Substitutions in a nanobody designed against a MafI family immunity protein

The target is a MafI family immunity protein from Streptomyces.

Target sequence: MGRAAGESRVTSRPGTSNTGAMTVDRQTPQASWNRTRGHLDAARAHLTDLSDIDLSATDEFLEHNELGLAFDCLVDFGDDLDLPLAFWEHLDQAAREMRLYSDALHKPHLTAADLCRRYVAAASEQN

Starting nanobody, numbered sequentially along the chain: EVQLVESGGGLVQAGGSLRLSCVASGIISRLNSMAWYRQPPGNERDWVATIVFDRTGYADSVKGRFTVSRDNAKNTLYLQMNSLEPEDTATYYCWDIKRGIWGQGTLVTVSS

Predicted starting complex, target first:
């Protein structure tokens, strides 16, 4: 699995041999993981030009392959900012790749994915 | 203005447990993105644990021994530390990730 627990999970990638990682098809766990990282990086890029945004924790989570934590941080930042739909669409795609959306009726807490979905839905209605 | 105050540190024997607290004051909204870091004597601050919304994450060196939690009704972040080792000796800091604010720290000393 591309995601793993423990120390080695910072660098865990399916097929850790030095062959073919950059050419892996979209059907592998590595390809799904790469798409998720791409979407998170694209969302992050909307924040890099803003003053007073400290992305050091988010970057550490990306470095340690804590993609869920990175997603959650980006959503939390976006909740206070007036960011374009493209930001939320990338987070939406990352959430879909990571299978974060749930329709469970009785969650004890609002999740970052719930909030992301609300922003995407609101922008769609304005069309 | 948000202020963070850690407490619960102290001297504990190896194998023991401590629970750290981080109380936030001046909060208008929920604490969504919080972390624990530690600074061992003579070293840089190292990430320990994070809680963002309902997701938690841990440094490999503390997985299975430490648990982060949050009580938003009390604006308090917790770190339960079990099976403590001398290498866990450090000043522990809480950090509000979104607001970029650090607490003053609480010292944990683990003796053999």
């Amino acid at each position: 699995m591309g995601r793993a627990a423990g120390e080695s999970r910072v660098t865990s990638r399916p097929g850790t041999s030095n062959t073919g990682a950059m050419t892996v098809d979209r059907q592998t766990p590595q390809a799904s993981w790469n798409r998720t990282r791409g979407h998170l990086d694209a969302a992050r890029a909307h924040l890099t030009d803003l003053s007073d945004i400290d992305l050091s924790a988010t970057d550490e989570f990306l470095e340690h392959n804590e993609l869920g934590l990175a997603f959650d941080c980006l959503v939390d930042f976006g909740d206070d900012l007036d960011l374009p739909l493209a930001f939320w669409e990338h987070l939406d795609q990352a959430a879909r790749e990571m299978r974060l959306y749930s329709d469970a009726l009785h969650k004890p807490h609002l999740t970052a994915a719930d909030l992301c979905r609300r922003y995407v839905a609101a922008a769609s209605e304005q069309n | 203005e948000v202020q963070l105050v850690e407490s619960g540190g102290g001297l504990v024997q190896a194998g023991g447990s401590l629970r750290l607290s981080c109380v936030a004051s001046g909060i208008i909204s929920r604490l969504n993105s919080m972390a624990w870091y530690r600074q061992p004597p003579g070293n840089e601050r190292d990430w320990v644990a994070t809680i963002v919304f309902d997701r938690t994450g841990y440094a490999d060196s503390v997985k299975g021994r430490f648990t982060v939690s949050r009580d938003n009704a009390k604006n308090t972040l917790y770190l339960q530390m079990n099976s403590l080792e001398p290498e866990d000796t450090a000043t522990y800091y809480c950090w509000d990730i979104k607001r970029g604010i650090w607490g003053q720290g609480t010292l944990v000393t683990v003796s053999s």

Every structure and outcome here is a prediction, with no affinity measurement behind it.

1. We begin with Phe53Tyr, in the nanobody's CDR2, and computed binding stays about level. Phenylalanine rests against the target's Asp72, Val75, Asp76, Thr111 and Ala112. Tyrosine adds a hydrogen bond to Asp76 and reaches Leu115, but lets go of Asp72, Val75 and Thr111. The gains and losses seem to cancel, and we keep the starting design.

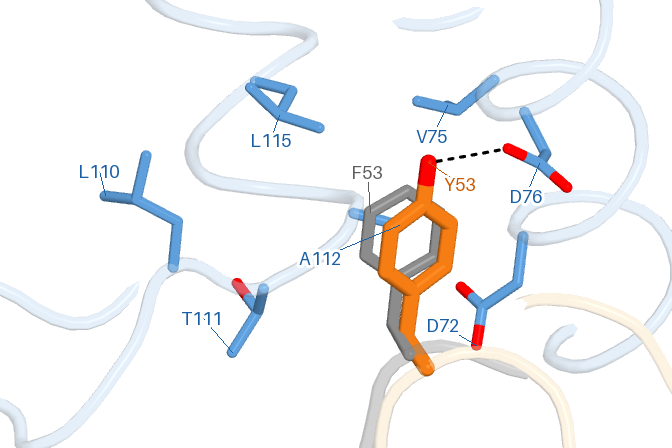
Phe53Tyr near the target's Asp72, Val75, Asp76 and Ala112, with the old side chain gray, the new one orange and target residues blue. Dashes in these pictures mark polar contacts in a single prediction; some don't hold up in repeat predictions, and the text doesn't count them.

2. Next comes Ser29Ala/Asp54Leu, which is predicted to boost binding. Position 29, in CDR1, makes no lasting contact with either side chain. In CDR2, the binder's Asp54 sits near the target's Asp72, one negative charge beside another; leucine removes that charge and settles against the target's His109. This is the likelier source of the gain, though the pair is not tested separately. Both substitutions go forward in the best design so far.

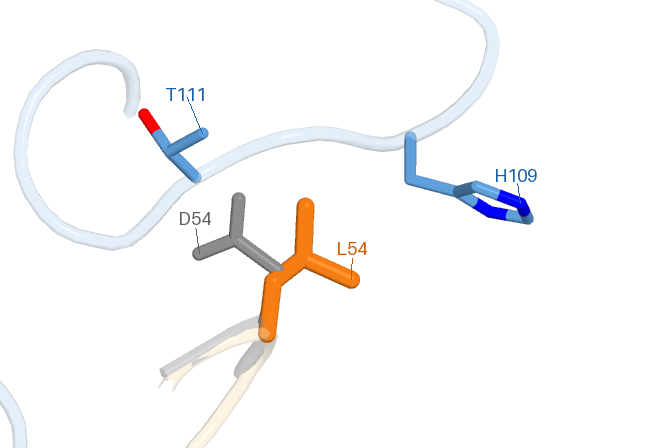
Asp54Leu beside the target's His109 and Thr111.

3. With Val52Lys/Leu54Asn, both in CDR2, computed binding goes down sharply. Val52 normally nestles among the target's Leu69, Asp72 and Cys73, while Leu54 meets His109. The mutant cannot be placed reliably on the target, so we have no new contacts to read. A long, charged lysine may fit poorly in valine's place, but the asparagine could contribute too.

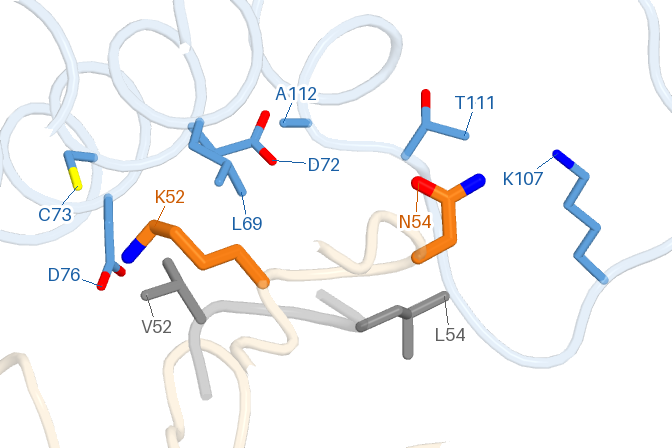
Val52Lys/Leu54Asn with the target's Leu69, Asp72, Cys73 and Thr111.

4. Tyr58Phe removes a hydroxyl from CDR2, and the mutant comes out behind in the prediction. Either ring only grazes the target's Glu66, so the contacts do not explain the loss.

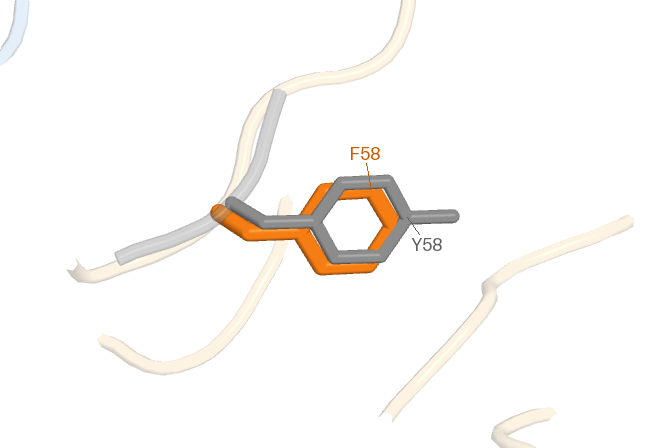
Tyr58Phe, with no target residue close enough to be drawn.

5. One position earlier, Gly57Tyr is predicted to diminish binding greatly. Glycine just brushes the target's Leu69, whereas tyrosine lies against Leu69 and Asp72 and hydrogen-bonds to the latter. The binder's Arg55 also reaches the target's Thr111. Yet the binder's Asn32, Thr50 and Val52 lose close contact with Asp76, Phe61 and Leu69, respectively. The rigid ring apparently makes its own contacts at the expense of others.

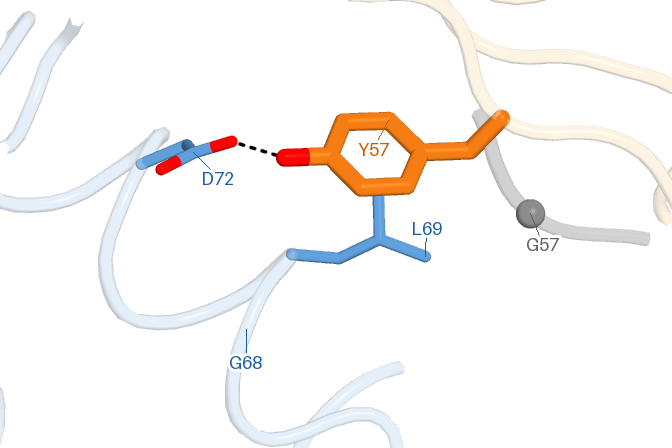
Gly57Tyr beside the target's Gly68, Leu69 and Asp72.

6. For Arg30Tyr/Thr50Trp, computed binding goes down. Position 30, in CDR1, has no stable partner before or after. In CDR2, tryptophan touches the same target residues as threonine, Phe61 and Leu69. Meanwhile the binder's Trp47 and Ile97 come away from Phe61, and its Arg55 loses a hydrogen bond to the backbone of the target's Gly68. Crowding by tryptophan is plausible, although losing the arginine may also matter.

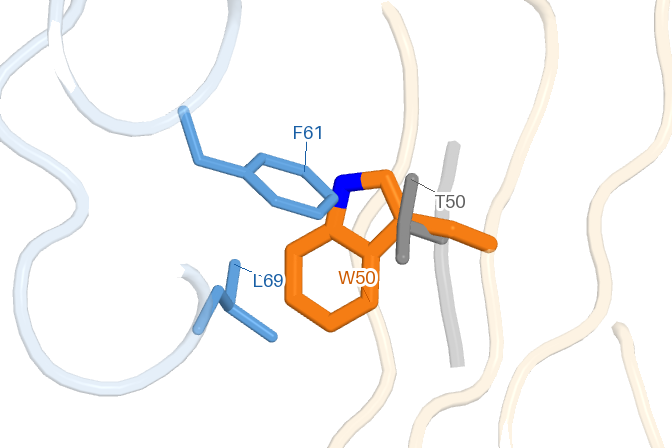
Thr50Trp against the target's Phe61 and Leu69.

7. Now take Asn32Lys/Ser33Thr in CDR1, which comes out far behind in the prediction. Both original residues hydrogen-bond to the target's Asp76. Threonine preserves its bond, while lysine trades asparagine's bond and close fit for salt bridges to the target's Asp76 and Asp79. That looks attractive on paper, and the contacts leave so large a drop unexplained. Perhaps Asp76 needs the precise geometry of the original pair.

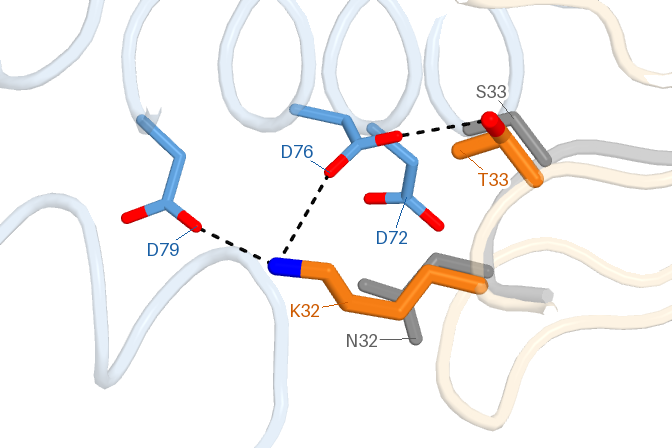
Asn32Lys/Ser33Thr near the target's Asp72, Asp76 and Asp79.

8. Leu54Asp/Thr56Ile, in CDR2, is predicted to diminish binding. The restored aspartate touches the target's Leu110 instead of His109, and isoleucine loses threonine's faint contact with the target's Leu69. The nanobody shifts, taking its Trp47 and Thr50 off the target's Phe61, and Thr50 off Leu69 as well. This fits the idea that aspartate suits position 54 poorly, without isolating it.

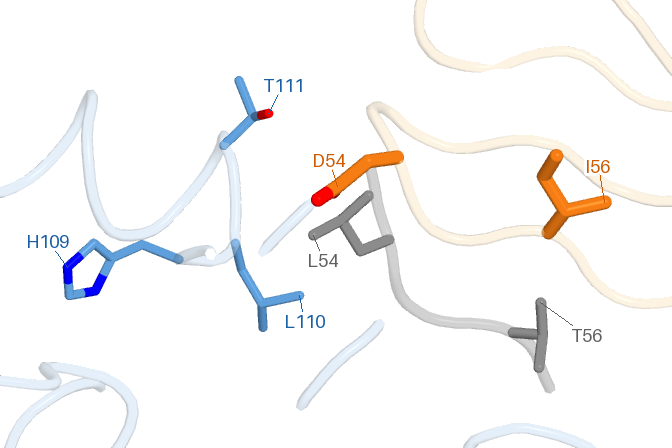
Leu54Asp/Thr56Ile with the target's His109, Leu110 and Thr111.

9. Computed binding goes down steeply with Phe53Val. In the best design so far, the ring spans the target's Asp72, Asp76, Ala112 and Leu115; valine reaches only Asp76 and Ala112. The binder's Trp47 also leaves the target's Phe61, and its Thr50 and Val52 leave Leu69. We can infer that a broad ring here helps seat the surrounding surface.

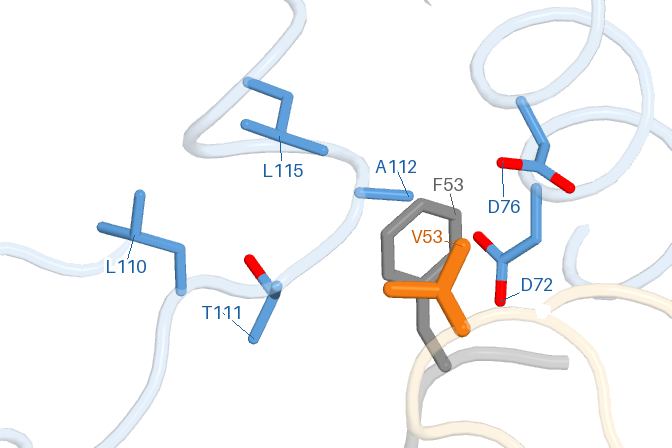
Phe53Val among the target's Asp72, Asp76, Ala112 and Leu115.

10. The mutant Ser33Val/Leu54Gly comes out far behind in the prediction. Valine touches the target's Asp76 but has no hydroxyl to bond with it, and glycine hardly reaches His109. The nanobody moves: its Arg30 meets the target's Asp79 and its Arg99 forms a salt bridge with Asp80, while Trp47 and Thr50 lose their hydrophobic contacts with the target. Either substitution could be responsible.

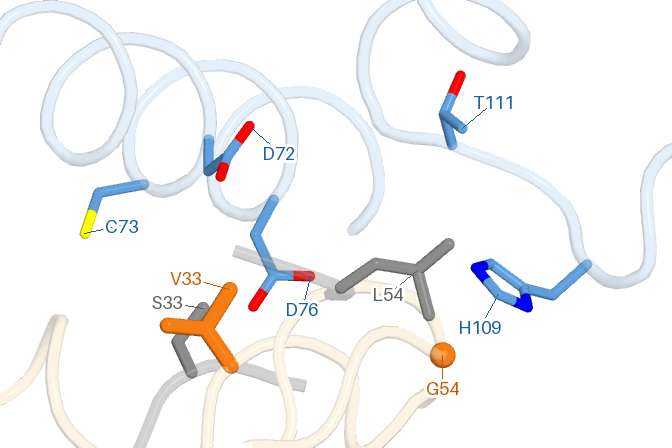
Ser33Val/Leu54Gly with the target's Asp72, Asp76 and His109.

11. Moving to CDR3, Ile97Tyr is predicted to diminish binding. Isoleucine fits against the target's Ala57, Phe61 and Cys73, a largely nonpolar patch. Tyrosine retains only Ala57, and the framework's Trp47 loses the target's Phe61 too. The larger, flatter side chain seems the wrong shape for this spot.

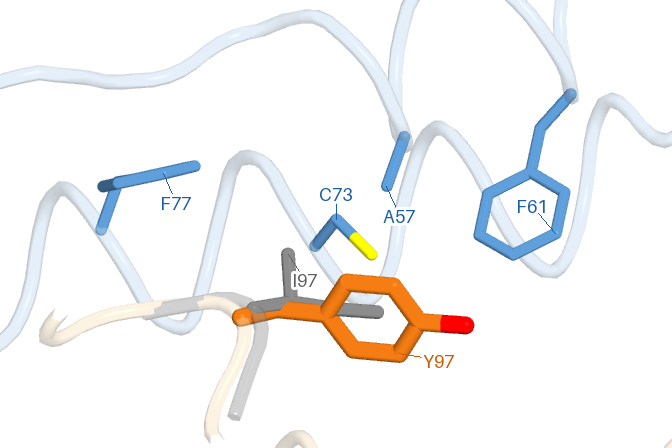
Ile97Tyr near the target's Ala57, Phe61, Cys73 and Phe77.

12. With Ser33Ile/Ile97Val, computed binding goes down a long way, and no trustworthy arrangement of the complex emerges. Isoleucine cannot supply serine's hydrogen bond to the target's Asp76, and valine offers less surface to its Ala57, Phe61 and Cys73. Both are reasonable suspects, but we cannot separate them.

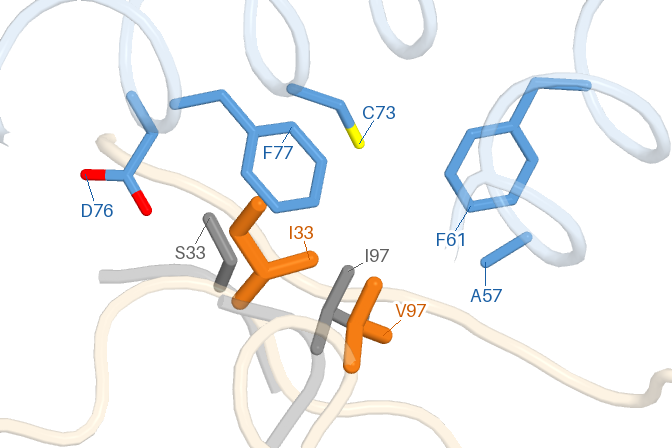
Ser33Ile/Ile97Val with the target's Ala57, Phe61, Cys73 and Asp76.

13. Back in CDR2, Gly57Lys comes out ahead in the prediction. Where glycine only skims the target's Leu69, lysine lies along Leu69 and Glu66 and forms a salt bridge with Glu66. The nanobody shifts, so that its Lys98 makes a backbone-to-backbone hydrogen bond with the target's Asp54 and its Arg99 pairs with Asp80. The binder's Trp47 and Thr50 give up the target's Phe61, and Thr50 also gives up Leu69. Unlike tyrosine, lysine is flexible and brings an opposite charge to Glu66, which may be why the trade pays. This becomes the best design so far.

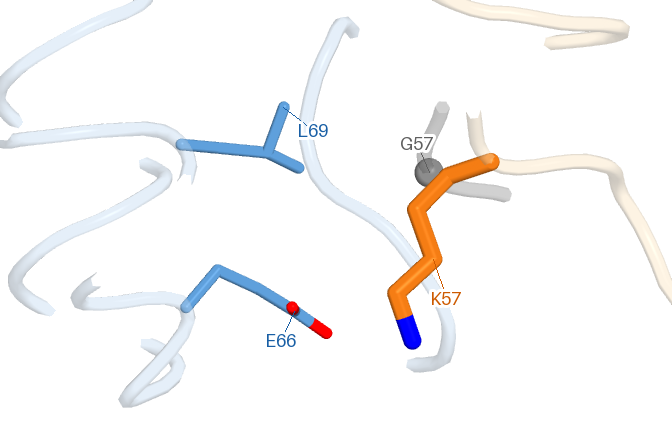
Gly57Lys beside the target's Glu66 and Leu69.

14. We try Phe53Tyr on this new background, and computed binding is essentially unchanged. Both rings contact the target's Asp72, Val75, Asp76, Ala112 and Leu115, and tyrosine adds a hydrogen bond to Asp76. That bond may merely repay the cost of taking the hydroxyl out of water. Phenylalanine stays.

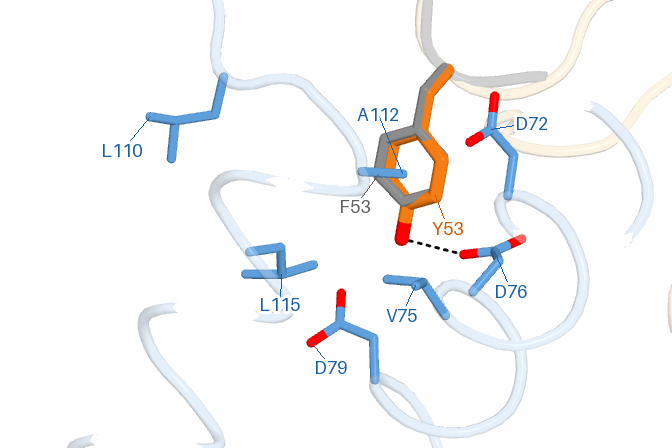
Phe53Tyr among the target's Asp72, Val75, Asp76, Ala112 and Leu115.

15. Lys98Ser, in CDR3, is predicted to diminish binding severely. Lysine forms salt bridges with the target's Asp76 and Asp80, lies against Asp76 and Phe77, and bonds through its backbone to the target's Asp54. Serine manages only a hydrogen bond to Asp76, and the nanobody shifts. This single substitution suggests that lysine's reach and positive charge anchor the loop.

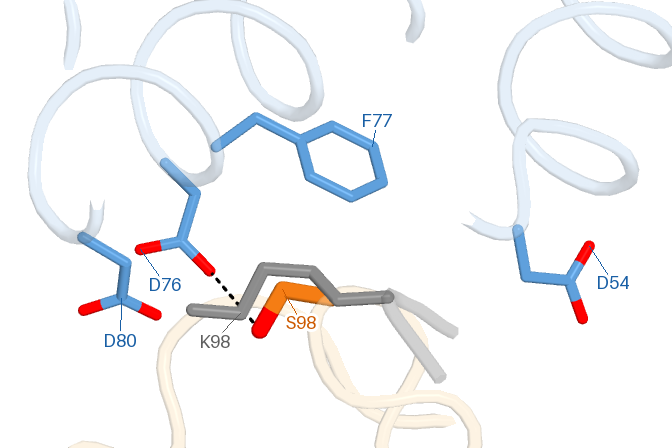
Lys98Ser with the target's Asp54, Asp76, Phe77 and Asp80.

16. Phe53Tyr/Leu54Glu comes out about even in the prediction, and we keep the best design so far. Tyrosine again preserves the ring's contacts and bonds to the target's Asp76, while glutamate meets His109 more lightly than leucine does. So position 54 can tolerate a negative charge, at least here. Perhaps the longer glutamate keeps its charge clear of the target's Asp72.

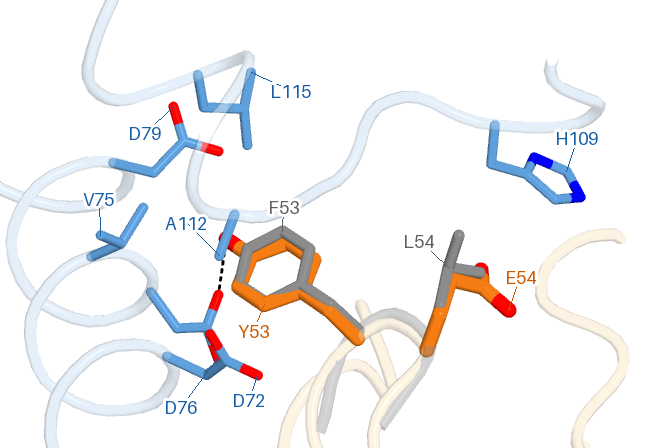
Phe53Tyr/Leu54Glu near the target's Asp72, Asp76, His109 and Leu115.

17. For Ser33His/Phe53Leu, computed binding goes down sharply, and the mutant's position on the target is too uncertain to interpret. Histidine is much bulkier than the serine that bonds to the target's Asp76, and leucine lacks the ring that spreads across Val75, Ala112 and Leu115. Either change, or both, could unseat the nanobody.

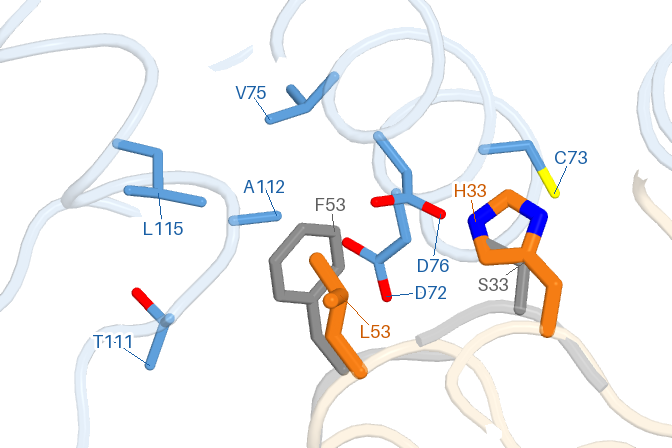
Ser33His/Phe53Leu with the target's Val75, Asp76, Ala112 and Leu115.

18. Gly100Arg, in CDR3, comes out behind in the prediction. Arginine presses against the target's Asp54, which glycine only brushes, but forms no salt bridge. The binder's Lys98 swaps its backbone bond with that aspartate for a hydrogen bond to the backbone of the target's Asp76, and its Trp95 and Ile97 lose the target's Ala57. Glycine's small size or flexibility probably helps this loop sit properly.

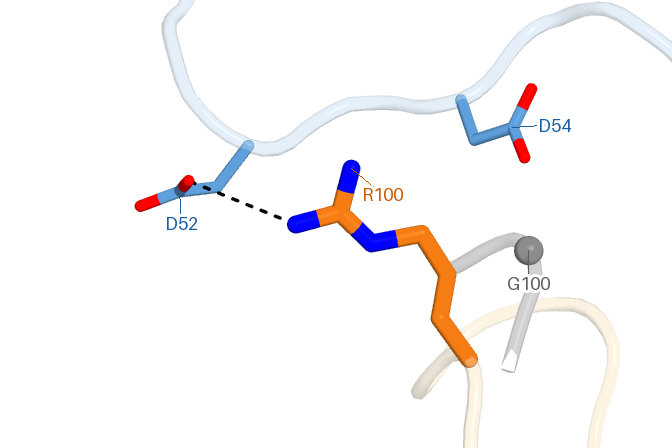
Gly100Arg beside the target's Asp52 and Asp54.

The best design overall is mutant 13, which carries Ser29Ala/Asp54Leu/Gly57Lys. It comes out far ahead of the start in the prediction, with a confidently modelled interface.

Final sequence: EVQLVESGGGLVQAGGSLRLSCVASGIIARLNSMAWYRQPPGNERDWVATIVFLRTKYADSVKGRFTVSRDNAKNTLYLQMNSLEPEDTATYYCWDIKRGIWGQGTLVTVSS

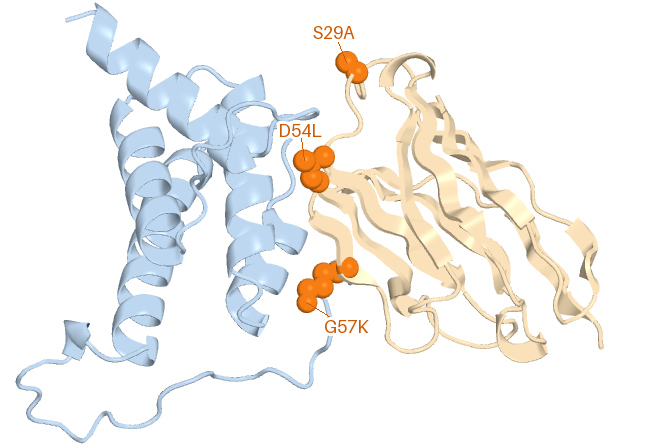
The final complex, with the target pale blue, the binder pale orange and the side chains that differ from the start as orange spheres.

So what does this target want? The predictions favor well-placed positive charges facing its acidic surface. The binder's Lys98 bridges the target's Asp76 and Asp80, and Lys57 pairs with Glu66. In support, the binder's Arg55 meets Asp72, Arg30 meets Asp79 and Asp80, and Arg99 meets Asp80. Adding charge is not enough in itself, since mutants with lysine at 32 or 52, or arginine at 100, all fall behind.

The predictions also favor an aromatic ring at binder position 53, phenylalanine or tyrosine, across the target's Val75, Ala112 and Leu115. They support compact nonpolar residues at 52, facing Leu69 and Cys73, and at 97, facing Ala57. Leucine at 54 suits the target's His109, with glutamate tolerated alongside Tyr53. Small polar residues, Asn32 and Ser33, supply hydrogen bonds to the target's Asp76; every mutant altering Ser33 fares much worse, though always with a second substitution.

Finally, the predictions argue against shrinking the binder's Phe53 or Lys98, removing the hydroxyl of Tyr58, replacing Gly100 with arginine, or putting bulky rings at 57, 97 and possibly 50. A new contact is worth having only if it outweighs what it displaces.